# Substitutions in a nanobody designed against Thermovirga Prp

The target was the ribosomal processing cysteine protease Prp from Thermovirga.

Target sequence, possibly one domain of the protein: MTNVRIYREGRKIKAIEVEGHSGYDEYGKDIVCSALSTVVQMVELGIREVLKCSGYDVKQDKERGFMGIYLLDSEDCEKAQILLETAAKSLKAIENGYGDYVKVWEVAHND

Starting nanobody, numbered sequentially rather than by an antibody scheme: EVQLVESGGGLVQPGGSLRLSCAASGRTSSINSKGWYRQAPGKGRELVAGIRVIINIKGYADSVKGRFTISRDNAKNTLYLQMNSLRPEDTAVYYCAFDDIAISPSGAEEADYWGQGTLVTVSS

Co-folded model of the target and the binder:
């Protein structure tokens, strides 16, 4: 089971994390994990290369199948929300298609 | 290289309150997740509350939401769990856990560092 966690502060997304193995099968696991990783990597690329914001960080651990992207406590890159909301919707769409292998968790908290 | 020591457990009546402390020593600059787990007798260990340090966002298990509050004091390198409106089903050994990357319900028992635990008993 691959777990996707979407962290919000108010209405703004602060982080997206992808962790674990899908359990689809060894080949299918690679396909599902690759799709999820591509969505997160596209967000990082957009923040870094298109928006040219530096107020973010990425954490990875291949052993745990983990990738996370984090907006640091800064308001300088507001347009990153377009990328993050698009990614959240894409990840939920993958969950709808692969719900036995992917679970999306909304860590939504009004502080 | 990180040592965690819990304190503050004890016996309390239903509806009562306790505050747990987790004193950390050693090098904690790389820690991205801090949290509290609990394990009732004969049950698996479950995540109760956690902080994702890099974004300072807190999360709670549904069973404790609104009753428990996780907090930290960076100057004292200490993590806290304020437990209010305690119920008999909150009886468990409570563990402090730190991790370089992530602590989550799906990643229970995968934290890098664990304390020894402190017993909380809620009984009339």
């Amino acid at each position: 089971m691959t777990n996707v966690r979407i962290y919000r502060e108010g209405r703004k997304i602060k982080a997206i994390e992808v962790e674990g193995h899908s359990g689809y099968d060894e080949y299918g696991k690679d396909i599902v994990c690759s799709a999820l990783s591509t969505v997160v990597q596209m967000v990082e690329l957009g923040i870094r290369e298109v928006l040219k914001c530096s107020g973010y960080d990425v954490k990875q651990d291949k052993e745990r199948g983990f990738m996370g992207i984090y907006l640091l406590d800064s308001e300088d890159c507001e347009k990153a929300q377009i990328l993050l909301e698009t990614a959240a919707k894409s990840l939920k769409a993958i969950e709808n298609g692969y719900g036995d292998y992917v679970k999306v968790w909304e860590v939504a908290h009004n502080d | 290289e990180v040592q965690l020591v819990e304190s503050g457990g004890g016996l309390v009546q239903p509806g009562g309150s306790l505050r747990l402390s987790c004193a950390a020593s050693g090098r904690t600059s790389s820690i991205n997740s801090k949290g509290w787990y609990r394990q009732a007798p004969g049950k698996g260990r479950e995540l109760v509350a956690g902080i994702r340090v890099i974004i300072n966002i807190k999360g709670y298990a549904d069973s404790v939401k609104g009753r428990f509050t996780i907090s930290r004091d960076n100057a004292k390198n200490t993590l806290y769990l304020q437990m209010n409106s305690l119920r008999p089903e909150d009886t468990a050994v409570y563990y402090c856990a730190f991790d370089d990357i992530a602590i989550s319900p799906s990643g229970a028992e995968e934290a890098d560092y664990w304390g020894q635990g402190t017993l909380v008993t809620v009984s009339s």

All structures and outcomes described here were computed, and none was tested experimentally.

## 1. D99E and S104Q

The CDR3 substitutions D99E and S104Q together ranked far lower than the starting design, which remained the reference. Binder Asp99 had formed a salt bridge with target Arg64, and Ser104 a hydrogen bond with target Arg5. The variant could not be placed reliably. The longer side chains may have overshot these partners, but their effects could not be separated.

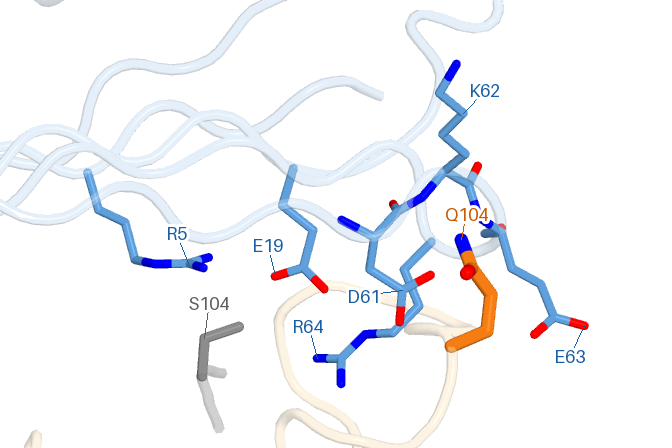
S104Q laid onto the earlier design's pose near target Arg5, Glu19 and Arg64, with the old side chain gray, the new one orange and target residues blue. Throughout, dashed lines are the polar contacts of just the one model drawn; the description keeps to bonds found in a majority of the models.

## 2. P105E and G107H

Combining P105E and G107H in CDR3 was favored by the calculation, and this variant became the reference. Neither position touched the target consistently before or after, so the contacts did not explain the gain. Replacing proline and glycine could have changed the loop's preferred shape.

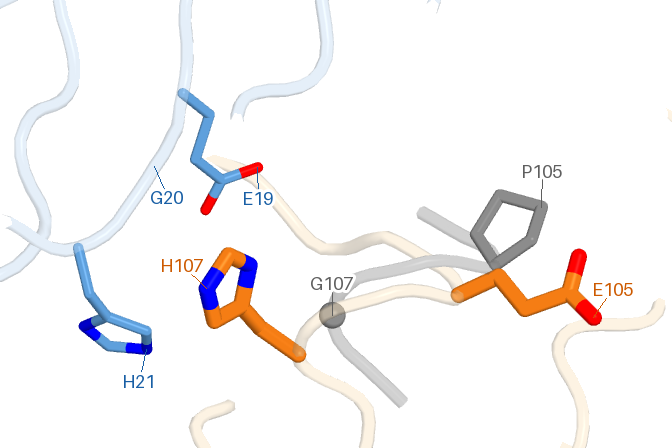
P105E and G107H beside target Glu19, Gly20 and His21.

## 3. I55L

I55L, in CDR2, was predicted to bind more weakly and was discarded. Binder Ile55 had rested against Tyr7 and Tyr70 on the target's strands, whereas the leucine variant had no dependable binding arrangement. Leucine is the same size but branches farther from the backbone, suggesting that shape mattered at this aromatic patch.

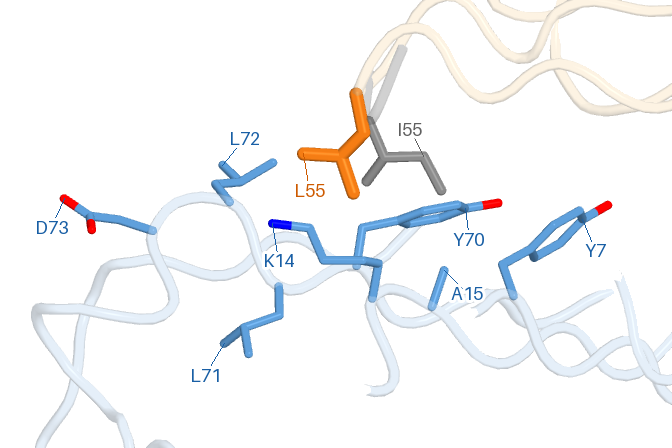
I55L near target Tyr7, Lys14 and Tyr70.

## 4. R52Y and H107Y

R52Y in CDR2, paired with H107Y in CDR3, was strongly disfavored and left the reference unchanged. Although near the like-charged target Arg5, binder Arg52 had formed a salt bridge with target Glu17 and a hydrogen bond with Tyr7, lying against both. His107 had no stable partner. The variant's placement was uncertain. Tyrosine cannot supply the salt bridge, a plausible cause, although R52Y was not tested alone.

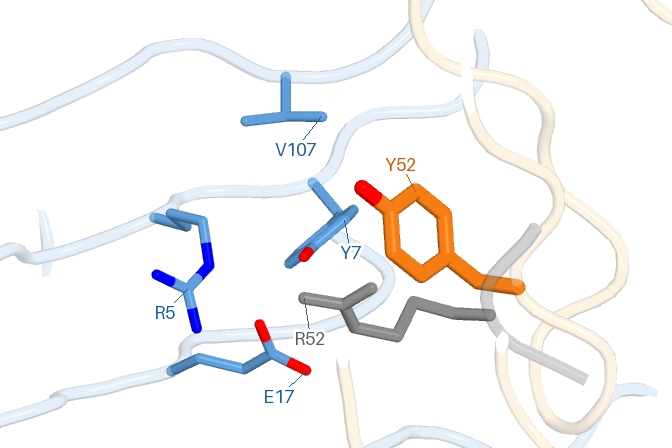
R52Y among target Arg5, Tyr7, Glu17 and Val107.

## 5. A102T and D112Y

The CDR3 pair A102T and D112Y ranked lower and was not kept. Binder Ala102 had lain against target Phe66 and made a backbone hydrogen bond with Arg64; threonine contacted target Glu19 instead. Position 112 had no consistent contact in either form, and binder Asp100 gained a salt bridge with Arg64. The branched threonine may have fitted poorly where a methyl group sufficed, though D112Y could also have contributed.

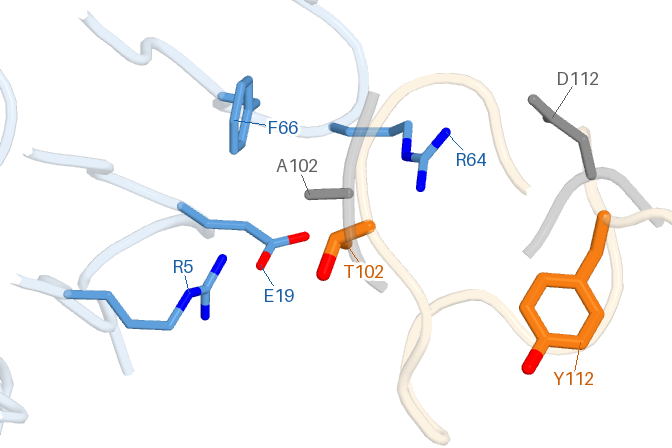
A102T and D112Y with target Arg5, Glu19, Arg64 and Phe66.

## 6. I55F and H107G

Together, I55F in CDR2 and H107G in CDR3 were expected to reduce affinity sharply, and both were dropped. No reliable complex emerged. Phenylalanine may have been unable to reproduce the fit of binder Ile55 against target Tyr7 and Tyr70. However, the return to Gly107 also undid part of step 2, so the cause remained ambiguous.

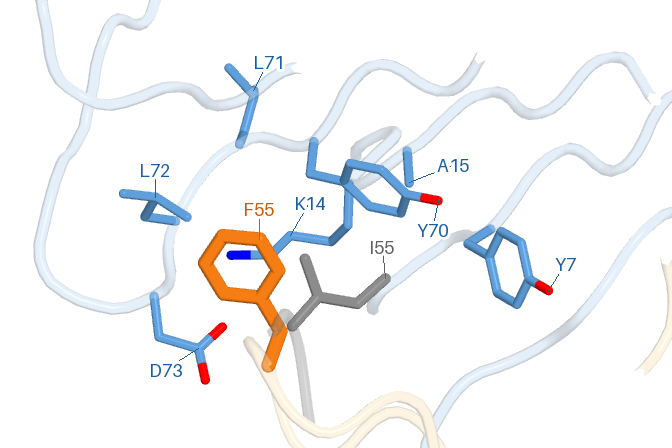
I55F laid onto the earlier design's pose near target Tyr7, Lys14 and Tyr70.

## 7. S104N

S104N, in CDR3, ranked about level with the reference and was not adopted. In this reference, binder Ser104 only grazed target Arg5 and Glu19. Asparagine formed a hydrogen bond with Glu19, while binder Ile54 lost contact with target Leu72. These changes may have offset each other, or the new bond may have offered little over hydrogen bonding to water.

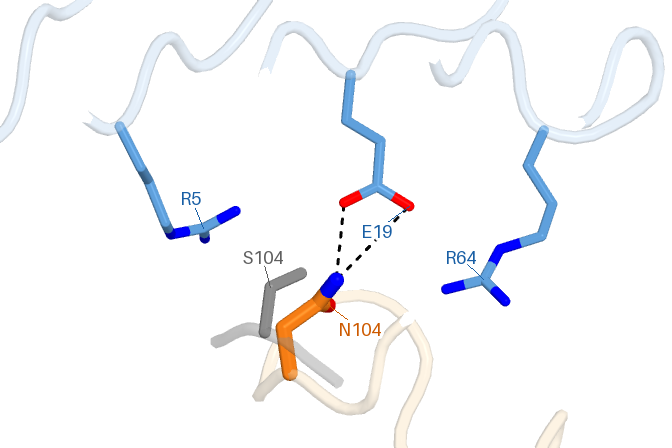
S104N near target Arg5, Glu19 and Arg64.

## 8. E110W

The CDR3 substitution E110W was predicted to bind much more tightly and became the reference. Binder Glu110 had made only glancing contact with target Arg64. Tryptophan lay against both Glu19 and Arg64 and added a backbone hydrogen bond with the latter. Its broad ring probably covered the nonpolar portions of these long side chains, and the substitution also removed a negative charge from the vicinity of Glu19. The gain came even though binder Glu105 now sat close to that acidic residue.

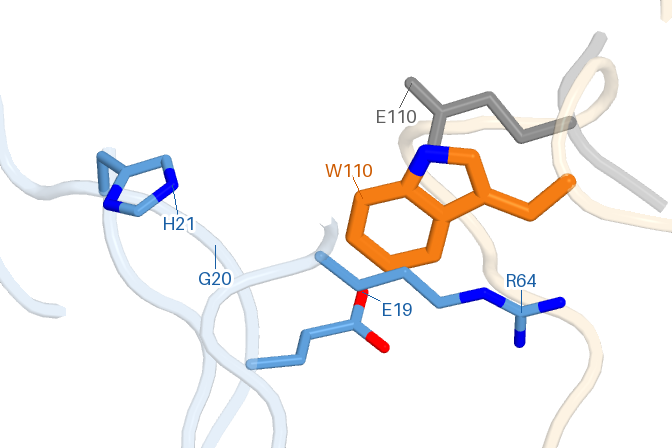
E110W beside target Glu19, Gly20, His21 and Arg64.

## 9. I55M

With I55M in CDR2, the design ranked far lower, so isoleucine was retained. Methionine kept contact with target Tyr70 but exchanged Tyr7 for Lys14, Leu71 and Leu72. Binder Arg52 also lost its hydrogen bond and packing with Tyr7, and binder Ile57 separated from Lys14. The long, unbranched side chain appeared to disturb the seating of CDR2, which its new contacts did not make up for.

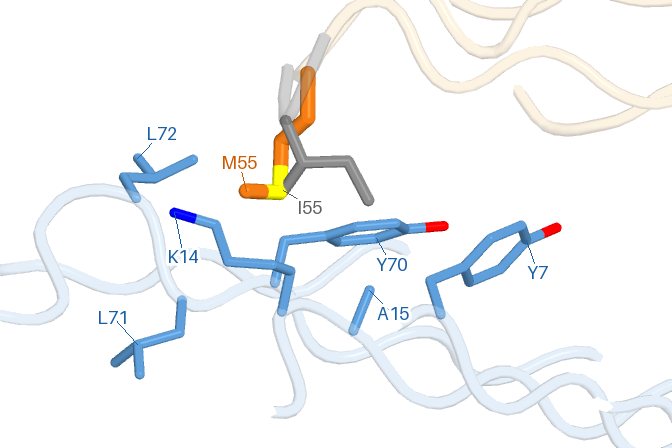
I55M among target Tyr7, Lys14, Tyr70, Leu71 and Leu72.

## 10. A102I and I103P

The calculation strongly disfavored A102I with I103P, both in CDR3, and the reference stood. Binder Ala102 had engaged target Arg64 and Phe66, while Ile103 merely brushed Arg5. The variant lacked a trustworthy placement. As in step 5, a branched residue at 102 may have crowded the site, but proline could equally have distorted the adjoining backbone.

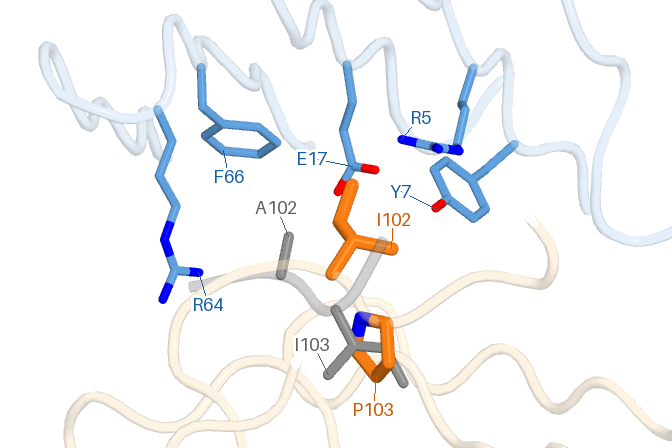
A102I and I103P with target Arg5, Glu17, Arg64 and Phe66.

## 11. D99G

D99G, in CDR3, was expected to reduce affinity and was rejected. Glycine gave up the salt bridge with target Arg64, and binder Ala102 lost its backbone hydrogen bond to the same residue. Binder Asp112 paired with Arg64 instead, Ile54 traded target Leu72 for Lys59, and Glu105 moved away from target Glu19. Since the replacement bridge did not preserve the ranking, Asp99 may have helped position the loop as well as supplying charge.

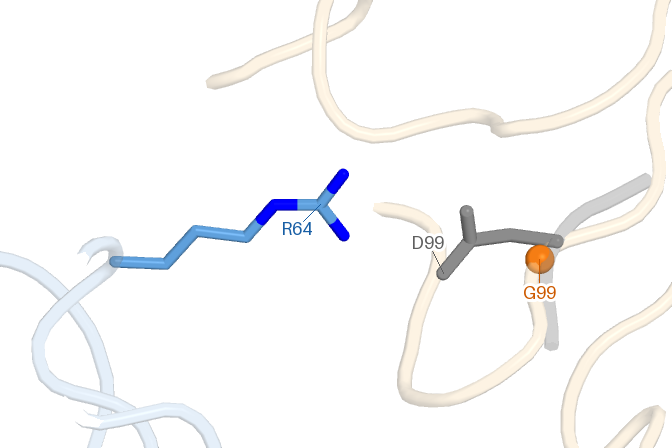
D99G beside target Arg64.

## 12. N32M and S104E

N32M in CDR1 and S104E in CDR3 jointly ranked far lower, and neither was carried forward. Binder Asn32 had touched target Lys59, and Ser104 in this reference formed a hydrogen bond with target Glu19. The variant's position on the target was unresolved. Glutamate would be expected to repel Glu19, unlike the tolerated asparagine, although N32M may have shared responsibility.

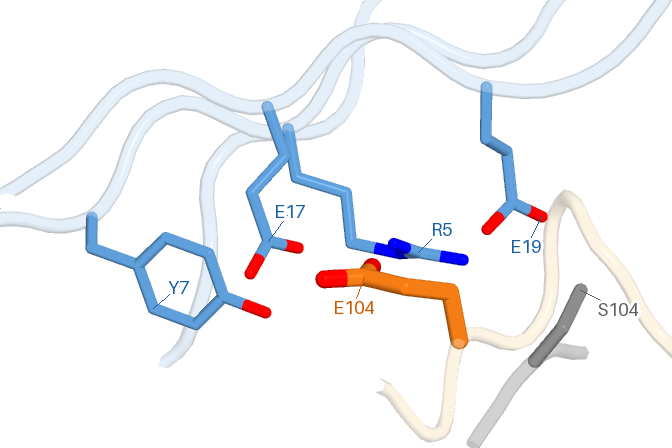
S104E laid onto the earlier design's pose near target Arg5, Glu17 and Glu19.

## 13. I101L

I101L, in CDR3, was disfavored by the calculation and set aside. Leucine kept isoleucine's contacts with target Asp61, Arg64 and Phe66 and also reached Lys59. However, binder Trp110 lost its backbone hydrogen bond with Arg64, while Glu105 withdrew from target Glu19. The altered branching may have shifted the loop enough to outweigh the additional packing.

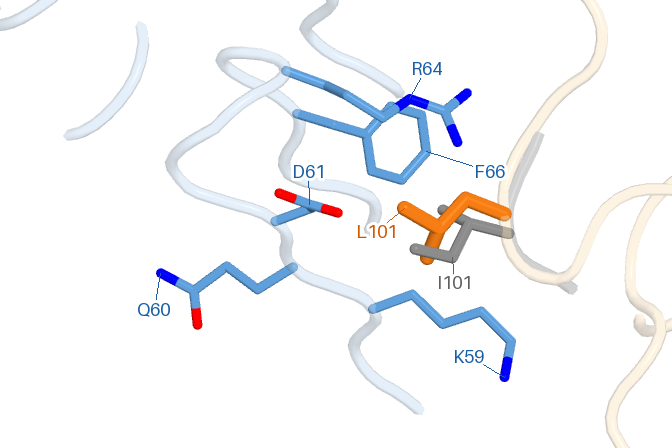
I101L among target Lys59, Asp61, Arg64 and Phe66.

## 14. I57A

The CDR2 substitution I57A left predicted affinity essentially unchanged, and the reference was kept. Binder Ile57 had contacted target Tyr7 and Lys14, whereas alanine reached only Tyr7. The extra bulk and the Lys14 contact therefore seemed to contribute little.

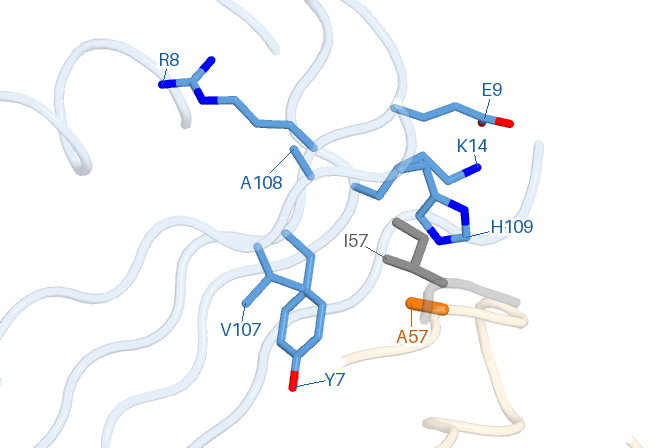
I57A near target Tyr7, Lys14 and His109.

## 15. I55P

I55P, in CDR2, was predicted to bind far more weakly and was discarded. Proline touched target Lys14 and Tyr70 but not Tyr7, and the neighboring binder Ile54 lost contact with Tyr70 and Leu72. The ring may have constrained the loop unfavorably. Together with the leucine, phenylalanine and methionine variants, this suggested that the site needed isoleucine's particular shape rather than hydrophobicity alone.

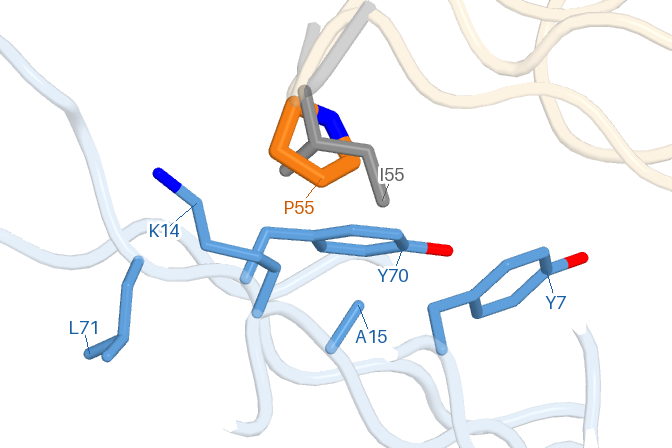
I55P near target Tyr7, Lys14 and Tyr70.

## 16. I103L

I103L, in CDR3, ranked higher and became the reference. Both isoleucine and leucine only skimmed target Arg5, so direct contact did not account for the improvement. Binder Glu105 gained packing against target Trp105, suggesting an indirect effect through the loop's shape.

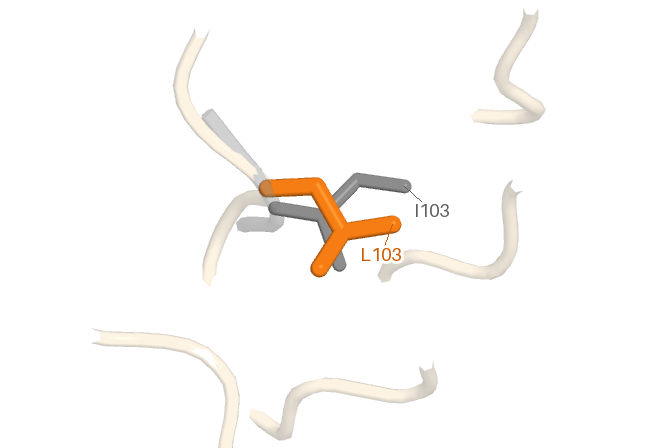
I103L, with no target residue close enough to be drawn.

## The final design and the target's preferences

The best design came from step 16, carried I103L, P105E, G107H and E110W, and ranked far higher than the start, with a confidently predicted interface.

Final sequence: EVQLVESGGGLVQPGGSLRLSCAASGRTSSINSKGWYRQAPGKGRELVAGIRVIINIKGYADSVKGRFTISRDNAKNTLYLQMNSLRPEDTAVYYCAFDDIALSESHAEWADYWGQGTLVTVSS

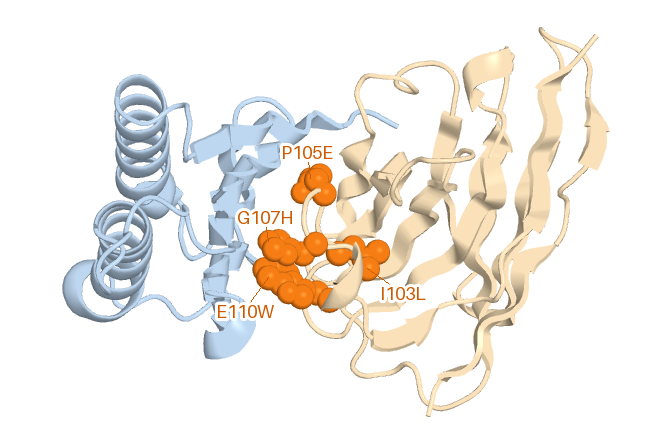
The final complex, with the target pale blue, the binder pale orange and side chains that differ from the start as orange spheres.

The predictions favored a CDR3 gathered around the target's helical Arg64. Binder Asp99 supplied a salt bridge, Ile101 fitted against target Asp61, Arg64 and Phe66, and the small Ala102 combined a backbone hydrogen bond to Arg64 with packing against Phe66. A large aromatic residue at 110, spanning target Glu19 and Arg64, gave the largest predicted gain.

Further along CDR3, the calculation favored leucine at 103 and accepted a small, neutral hydrogen-bonding residue, serine or asparagine, at 104 facing target Glu19. In the final model, binder Glu105 formed a salt bridge with target Arg5 despite lying near Glu19, and Ser106 formed a hydrogen bond with target Asn3. Glu105 and His107 were favored only as a pair.

In CDR2, the predictions favored keeping Ile55 against target Tyr7 and Tyr70 and, less conclusively, a positive Arg52 reaching Glu17 and Tyr7. Position 57 tolerated a smaller side chain. Binder Ile54 lay against target Asp57, Tyr70 and Leu72, Lys58 paired with target Asp111, and Asn32 in CDR1 touched target Lys59, but none of these was varied alone.

The predictions argued against replacing Ile55 or Ile101, even with leucine, and against removing the Asp99 side chain. Branched residues at 102, proline at 103, and glutamine or glutamate at 104 appeared only in disfavored pairs, so the case against them was less certain. Added contacts were not favored when they came at the expense of existing ones with target Tyr7 or Arg64.